# Reading the interface between a minibinder and a UPF0175 family protein

Target, a UPF0175 family protein: MSNTVSIEIPREILHATRMTPQELKVDLAILLFQRGKLSFGKAREMAGMSVWAFQQLLGSQGIPVHYDVEEYDEDLQTLRELGRL

Starting binder, 65 residues: GDEEEREELEGNLRDLKAEAQAVYDDDGIDPVAKAETLFKIGKFYAFLARLLVRARRRIARAAAQ

Predicted starting complex, target first:
Amino acid sequence: MSNTVSIEIPREILHATRMTPQELKVDLAILLFQRGKLSFGKAREMAGMSVWAFQQLLGSQGIPVHYDVEEYDEDLQTLRELGRL
Amino acid sequence: GDEEEREELEGNLRDLKAEAQAVYDDDGIDPVAKAETLFKIGKFYAFLARLLVRARRRIARAAAQ
């Protein structure tokens, strides 16, 4: 039993994009990550890329992965509670 | 959920460490470029590690109620 699904695209439409199916899949992974539909790890897996390569790709497109101020403050609170600060 | 996030982060950190090792071992990379790449990988590794610490703490707090 297959755990994958397929999406059909007419050949002339795909040819007009000048993209390979792999390039489409990578772009879709990026889009789904941006939309919050996939975690970094799932999007990287979908794209078939290493952790570093995918981070570099997102960076080249201006897509942040680093945590924000609210995450930073929460981490500091947790560390203080544990006596590490 | 938090357990899935923890597992994913642990896997990503393990993979990123292996990727860093491969860069370190590649004698074909210009030494200055290698150092810059390893530094950037290290920063990203620290970021993911902090996310992992957060996920582990959420799991521990949930277990303690």
């Amino acid at each position: 039993m297959s755990n994958t699904v397929s999406i059909e695209i007419p050949r002339e439409i795909l040819h007009a994009t000048r993209m390979t199916p792999q390039e489409l899949k990578v772009d879709l992974a990026i889009l789904l990550f941006q939309r919050g539909k996939l975690s970094f790890g799932k999007a990287r897996e979908m794209a078939g890329m290493s952790v570093w390569a995918f981070q570099q790709l997102l960076g080249s497109q201006g897509i942040p992965v680093h945590y924000d101020v609210e995450e930073y403050d929460e981490d500091l609170q947790t560390l203080r509670e544990l006596g590490r600060l | 959920g938090d357990e899935e996030e923890r597992e994913e982060l642990e896997g990503n950190l393990r993979d990123l460490k292996a990727e860093a090792q491969a860069v370190y071992d590649d004698d074909g990379i210009d030494p200055v470029a290698k150092a810059e790449t390893l530094f950037k990988i290290g920063k990203f590794y620290a970021f993911l590690a902090r996310l992992l610490v957060r996920a582990r703490r959420r799991i521990a707090r949930a277990a303690a109620q």

The site on the target combines helical residues (F40, G41, K42, R44, V51, W52 and Q55) with loop residues (S39, S50 and V65 through D68). The binder faces it with two helices.

All structures and shifts in binding described here are computed predictions, not laboratory observations. Every change is made in the binder, and each variant is compared with the parent sequence, meaning the best design up to that point.

## 1. F to M at position 44

Does changing F to M at position 44 weaken or strengthen the association of the binder with the target? It is predicted to weaken it.

In the parent sequence, F44 on the second helix lies against target F40, V51, W52, Q55 and V65. With methionine, the binder cannot be placed reliably, so the new contacts are unknown. A flexible chain may be a poor substitute for a flat ring among these largely nonpolar neighbours. F44 stays.

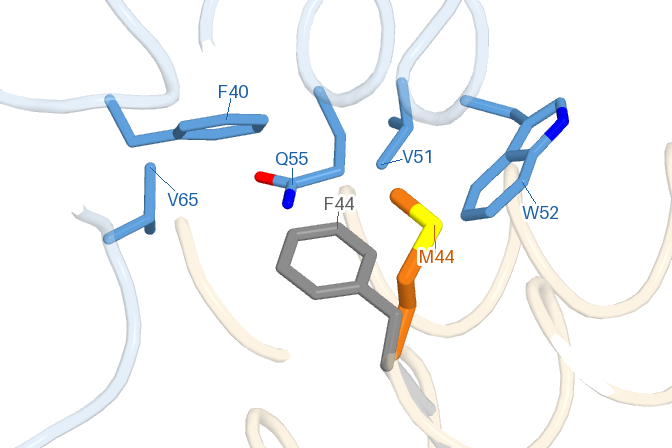
F to M at position 44, overlaid on the parent's pose, with the old side chain in gray, the new one in orange and target F40, V51, W52, Q55 and V65 in blue. Here and below, any dashes link polar atoms that lie close in one sampled model; the text follows the consensus of the predictions, so the two can differ.

## 2. R to V at position 50

Is binding to the target diminished in the variant with R to V at position 50? No, predicted binding is about the same.

Binder R50, on the second helix, forms a hydrogen bond with target Y67. Valine cannot, and rests against target D75 and L79 instead, while contacts shift around binder E19 and F44. The gains and losses may cancel. The change is not kept.

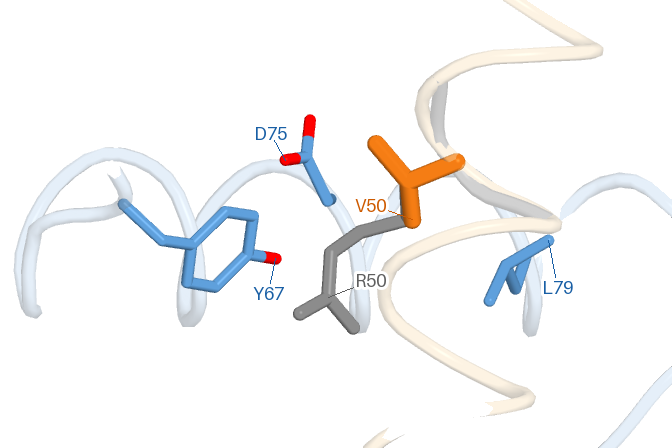
R to V at position 50, shown in the variant's pose with target Y67, D75 and L79.

## 3. R to I at position 61

Does R to I at position 61 weaken the interaction between the binder and the target? No, the modelled interaction is essentially unaffected.

Binder R61, late in the second helix, has no lasting partner on the target. Isoleucine reaches target T78, and other contacts come and go elsewhere. An added contact at the periphery need not improve a design, and the parent sequence stands.

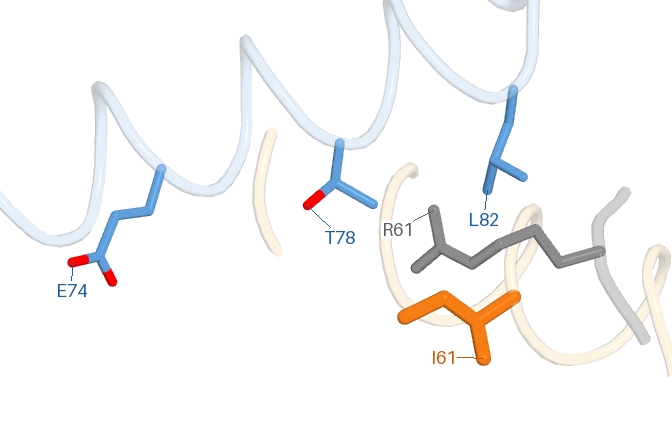
R to I at position 61, with target E74, T78 and L82.

## 4. I to M at position 41

Does I to M at position 41 make the association weaker or stronger? Stronger, according to the prediction.

Both side chains sit against target W52 from the second helix. No new partner appears, and binder E19 and F44 each lose a contact, so the contacts alone do not explain the gain. Unbranched methionine may mould itself to the tryptophan ring better than isoleucine does. M41 enters the parent sequence.

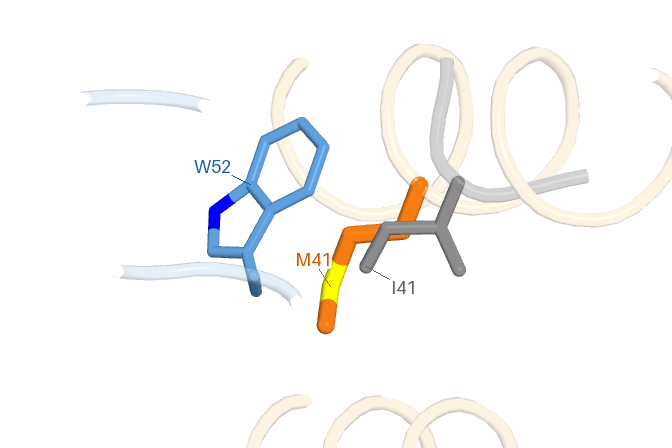
I to M at position 41, beside target W52.

## 5. N to L at position 12

Is binding diminished by N to L at position 12? No; it is predicted to be enhanced.

Binder N12, on the first helix, hydrogen-bonds to target R44 and touches V51. Leucine gives up both and settles against target F40 and G41. Covering a phenyl ring and the open surface beside a glycine with a medium-sized nonpolar group is plausibly worth more than a hydrogen bond that competes with water. L12 is carried forward alongside M41.

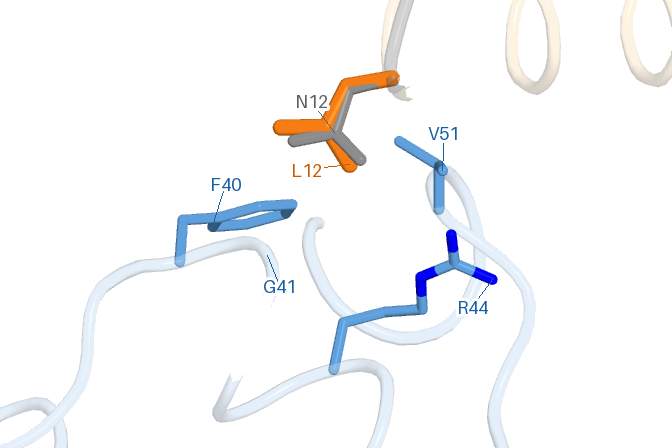
N to L at position 12, shown in the variant's pose with target F40, G41, R44 and V51.

## 6. M to Y at position 41

Does M to Y at position 41 weaken the interaction? Yes, the computed interaction is much weaker.

Tyrosine meets target W52, as methionine does, and binder R50 gains a contact with target E71. Neither accounts for the loss. Two aromatic rings need a suitable spacing and angle, and a bulky, rigid tyrosine may be unable to find them here. M41 stays.

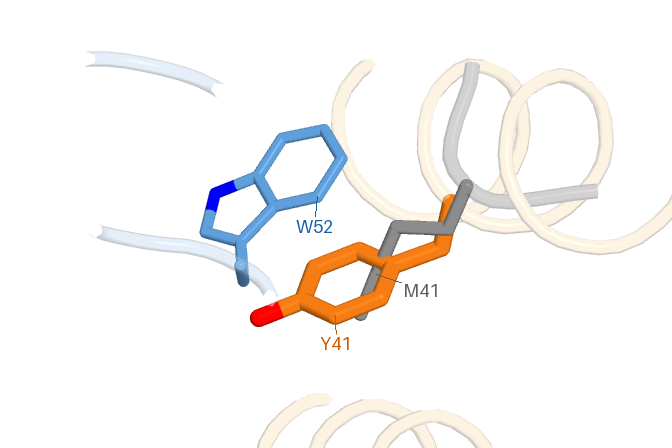
M to Y at position 41, beside target W52.

## 7. E to M at position 5

Does the variant with E to M at position 5 associate more weakly or more strongly with the target? Far more weakly, in the prediction.

Binder E5, early in the first helix, makes no consistent target contact, and methionine only grazes target Y67. The contacts leave this large effect unexplained, although glutamate near a helix's amino end often helps stabilize that helix. E5 is retained.

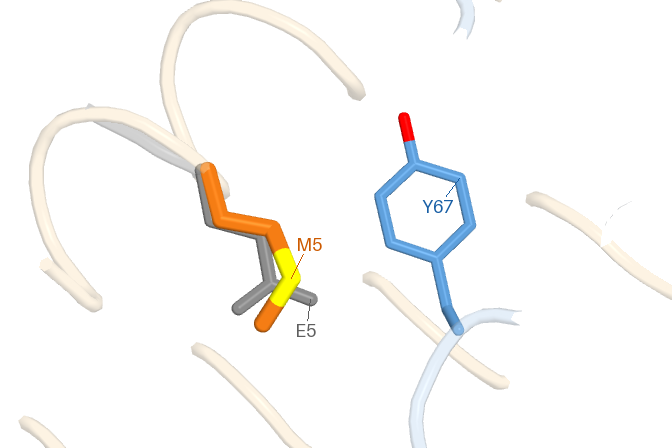
E to M at position 5, shown in the variant's pose with target Y67.

## 8. L to P at position 16

Is binding diminished in the variant with L to P at position 16? Yes, predicted binding is greatly diminished.

Binder L16 presses against target V51 and W52 from within the first helix. The proline variant yields no dependable bound arrangement. Proline lacks the backbone amide hydrogen that a helix relies on, so it probably distorts the helix while also removing leucine's nonpolar contacts. L16 stays.

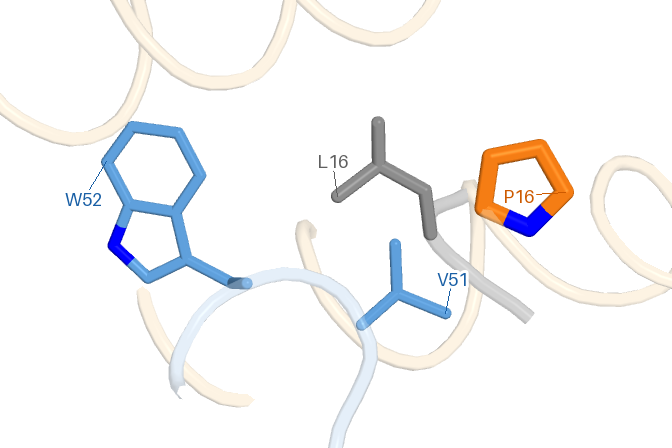
L to P at position 16, overlaid on the parent's pose with target V51 and W52.

## 9. F to L at position 44

Does F to L at position 44 weaken the interaction between binder and target? Yes, it is expected to weaken it sharply.

In the current parent sequence, F44 touches target F40, W52 and Q55. Leucine keeps the last two but trades F40 for H66, and the binder shifts on the target. Binder T37 now meets target W52, binder L16 loses it, and the salt bridge from binder R54 to target E74 breaks. Nonpolar character alone seems insufficient to seat the binder, and F44 is retained.

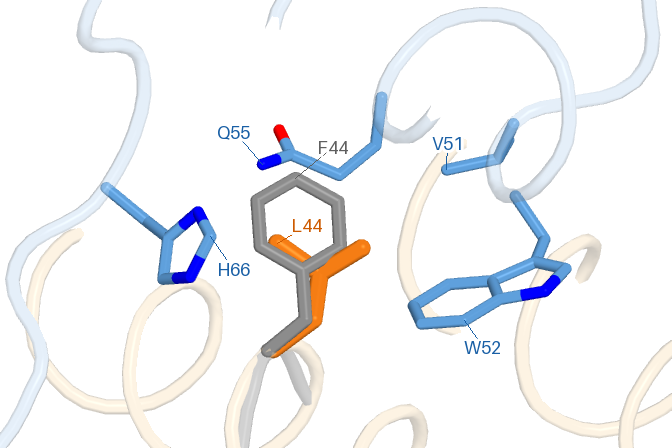
F to L at position 44, shown in the variant's pose with target V51, W52, Q55 and H66.

## 10. M to L at position 41

Does M to L at position 41 weaken or strengthen the association? It weakens the modelled association considerably.

Leucine still lies against target W52, so no lost partner explains the result. It resembles methionine in size but is branched. Taken with isoleucine and tyrosine, this suggests that the space beside the tryptophan suits a slender, adaptable chain. The parent sequence keeps M41.

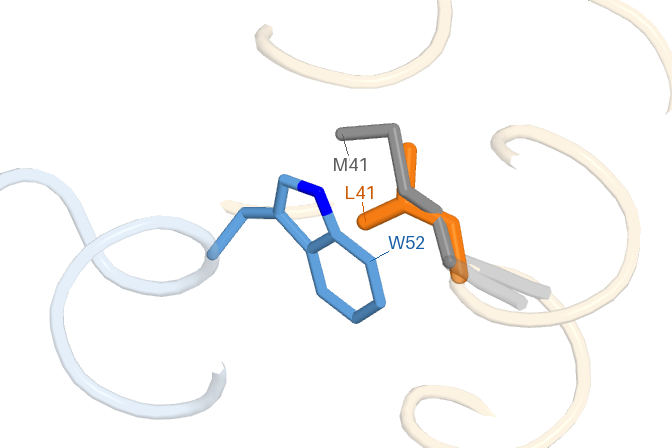
M to L at position 41, beside target W52.

## 11. F to W at position 44

Is binding diminished by F to W at position 44? Yes, it is predicted to be diminished.

Tryptophan preserves the contacts with target F40, W52 and Q55, and the setback is smaller than with leucine. An aromatic face probably supplies part of what this spot needs, while the larger double ring fits less comfortably than phenylalanine. F44 stays.

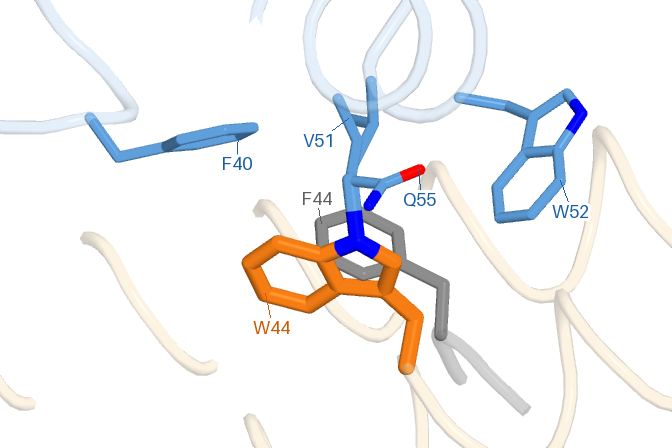
F to W at position 44, with target F40, V51, W52 and Q55.

## 12. D to E at position 15, M to I at position 41, A to E at position 46

Do D to E at position 15, M to I at position 41 and A to E at position 46 together weaken the interaction? Yes, they weaken the computed interaction.

On the first helix, binder E15 keeps aspartate's salt bridge to target R44 and also reaches V51. Binder I41 remains against target W52, and position 46 has no regular target partner before or after. Undoing the helpful methionine is a plausible cause, but the three effects cannot be separated. None of the changes is kept.

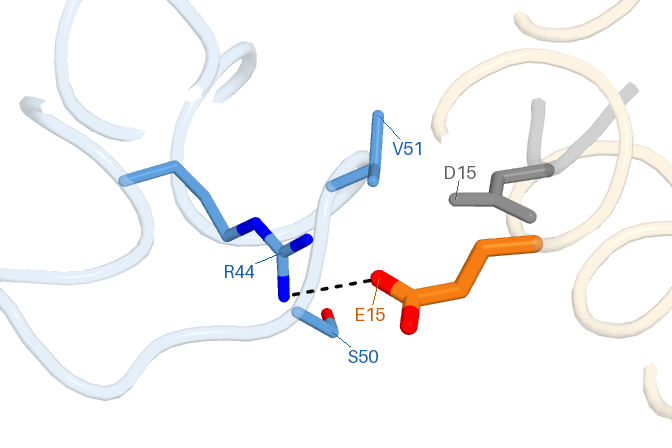
D to E at position 15, with target R44, S50 and V51.

## 13. E to A at position 8, L to D at position 12, R to E at position 50

Do E to A at position 8, L to D at position 12 and R to E at position 50 weaken or strengthen the association? Together they are predicted to weaken it severely.

In the parent sequence, E8 on the first helix hydrogen-bonds to target S39 and the G41 backbone. Binder L12 covers target F40 and G41, and binder R50 forms a salt bridge with target D75.

No trustworthy complex emerges for the variant. Alanine cannot make those hydrogen bonds, aspartate brings charge to a nonpolar patch, and glutamate could repel target D75. Any of these may contribute, and the parent sequence is unchanged.

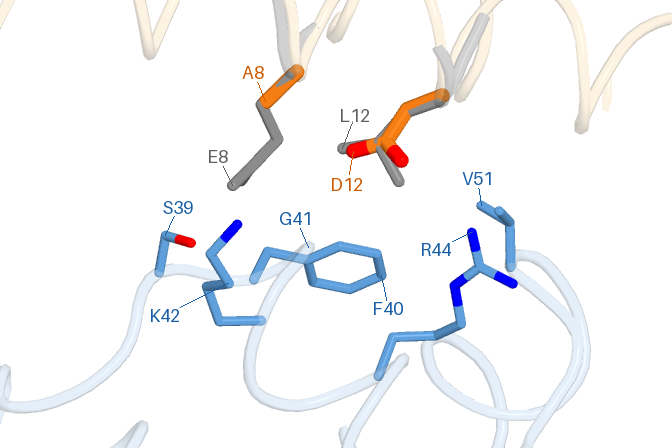
L to D at position 12 and E to A at position 8, overlaid on the parent's pose with target S39, F40, G41, K42, R44 and V51.

## 14. A to S at position 46

Is binding diminished in the variant with A to S at position 46? Yes, modelled binding is diminished.

Neither residue holds a contact with the target. Binder E8 gains a salt bridge to target K42 and binder R50 meets target Y67, which does not explain a loss. Serine favors helices less than alanine does, so the cost may lie within the second helix itself. The change is dropped.

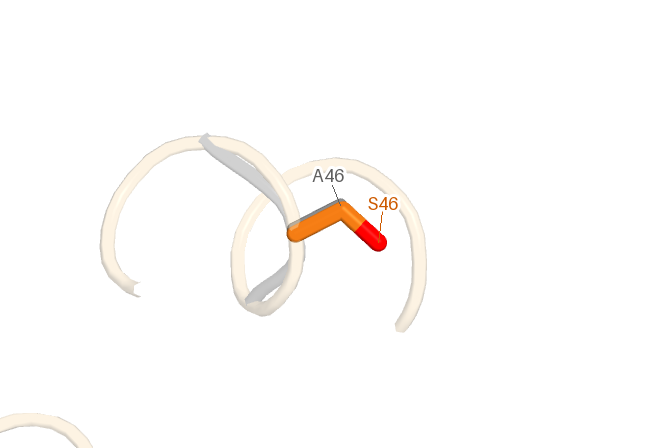
A to S at position 46, shown in the variant's pose with no target residue near enough to draw.

## 15. A to E at position 46, F to Y at position 47, L to H at position 51

Do A to E at position 46, F to Y at position 47 and L to H at position 51 weaken the interaction? No, the predicted interaction tightens.

All three lie on the second helix. Binder F47 rests on target Y67, whereas Y47 lies against target V65 and hydrogen-bonds to its backbone, a role suited to the added hydroxyl. Position 51, previously without a steady partner, now brings histidine against target Y67. Position 46 still has no persistent target contact.

The binder also shifts: its E5 and L9 reach target Y67 and its L12 reaches target V51, while its R54 loses the salt bridge to target E74. Fuller engagement of the target loop may explain the gain, though no single change can claim it. All three join the parent sequence.

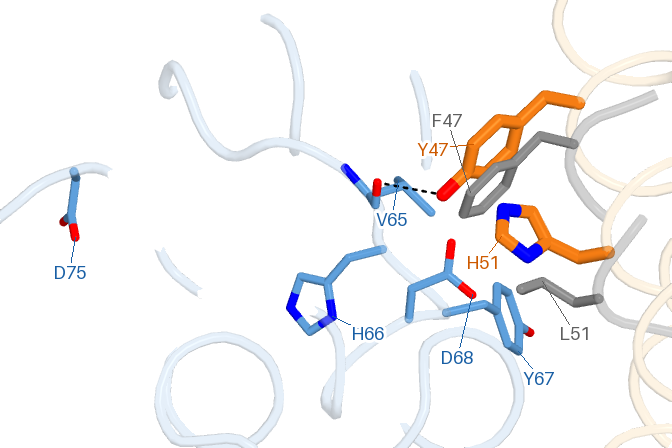
F to Y at position 47 and L to H at position 51, with target V65, H66, Y67, D68 and D75.

## 16. L to Y at position 12

Does L to Y at position 12 make the association weaker or stronger? Much weaker, as computed.

Binder L12 now fits against target F40, G41 and V51. With tyrosine, the binder's placement is uncertain. A long, rigid ring with a polar tip probably overfills a space that accommodates leucine. L12 stays.

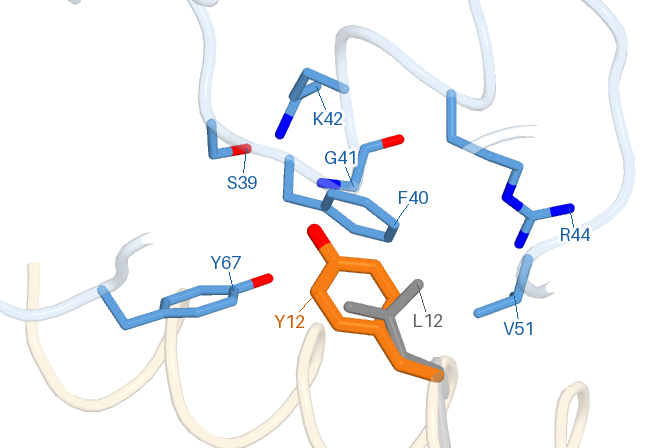
L to Y at position 12, overlaid on the parent's pose with target residues including F40, G41, R44 and V51.

## 17. F to V at position 44

Is binding diminished by F to V at position 44? Yes, predicted binding falls steeply.

Binder F44 spans target F40, W52, Q55 and V65 in this parent sequence, and the valine variant has no reliable bound structure. Valine is probably too short to bridge those residues, and its branching next to the backbone is unfavorable in a helix. F44 is retained.

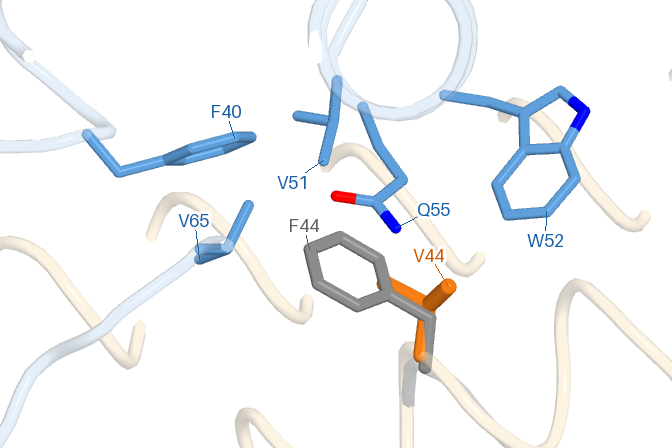
F to V at position 44, overlaid on the parent's pose with target F40, V51, W52, Q55 and V65.

## 18. K to G at position 40

Does K to G at position 40 weaken the interaction? No, it is expected to be essentially unaffected.

Binder K40, on the second helix, leans on target W52, which glycine hardly reaches. Meanwhile, binder F44 gains target V51 and binder L48 loses target Y67. The lysine contact appears dispensable, perhaps because other binder residues already flank the tryptophan. The change is not carried forward.

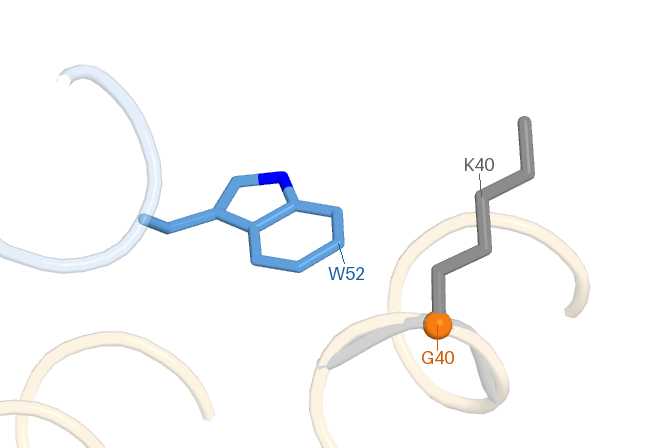
K to G at position 40, shown in the variant's pose with target W52.

## The best design

Variant 15 ranks highest and is predicted to bind far better than the start. It carries N to L at position 12, I to M at position 41, A to E at position 46, F to Y at position 47 and L to H at position 51.

Its sequence: GDEEEREELEGLLRDLKAEAQAVYDDDGIDPVAKAETLFKMGKFYEYLARHLVRARRRIARAAAQ

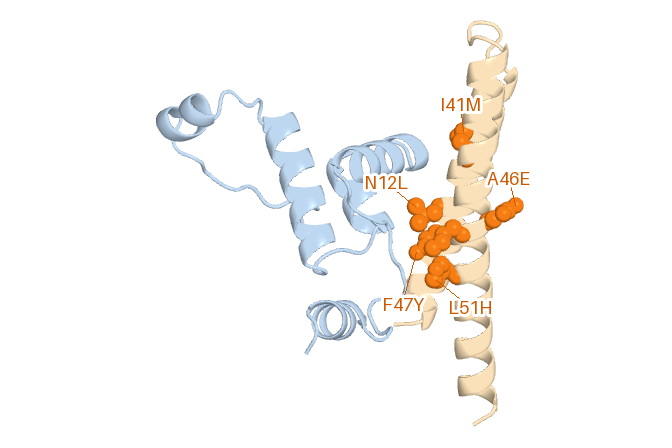
The whole final complex, with the target in pale blue, the binder in pale orange and the side chains that differ from the start as orange spheres.

## What this target wants from a binder

The predictions favor closely fitted nonpolar side chains over target F40, G41, V51 and W52. On the binder, that means phenylalanine at position 44, flexible methionine at 41 and leucine at 12. Leucine at 16 completes the patch, although it is compared only with proline.

Around this core, binder E8 hydrogen-bonds to target S39, Y67 and the G41 backbone, binder D15 pairs with target R44, and binder E19 bonds to the backbone of target V51 and W52. None of these polar positions is tested alone. At the target's V65 to Y67 loop, the predictions favor binder Y47 and H51, as a set with E46. The single changes at binder positions 40, 50 and 61 make little difference.

In the binder, the predictions argue against M, L, V or W at position 44, branched chains or tyrosine at 41, tyrosine or asparagine at 12 (and possibly aspartate), and proline at 16. Methionine at 5 and serine at 46 are also disfavored, for reasons the contacts do not reveal. At the core, the shape of a side chain appears to matter as much as its nonpolar character.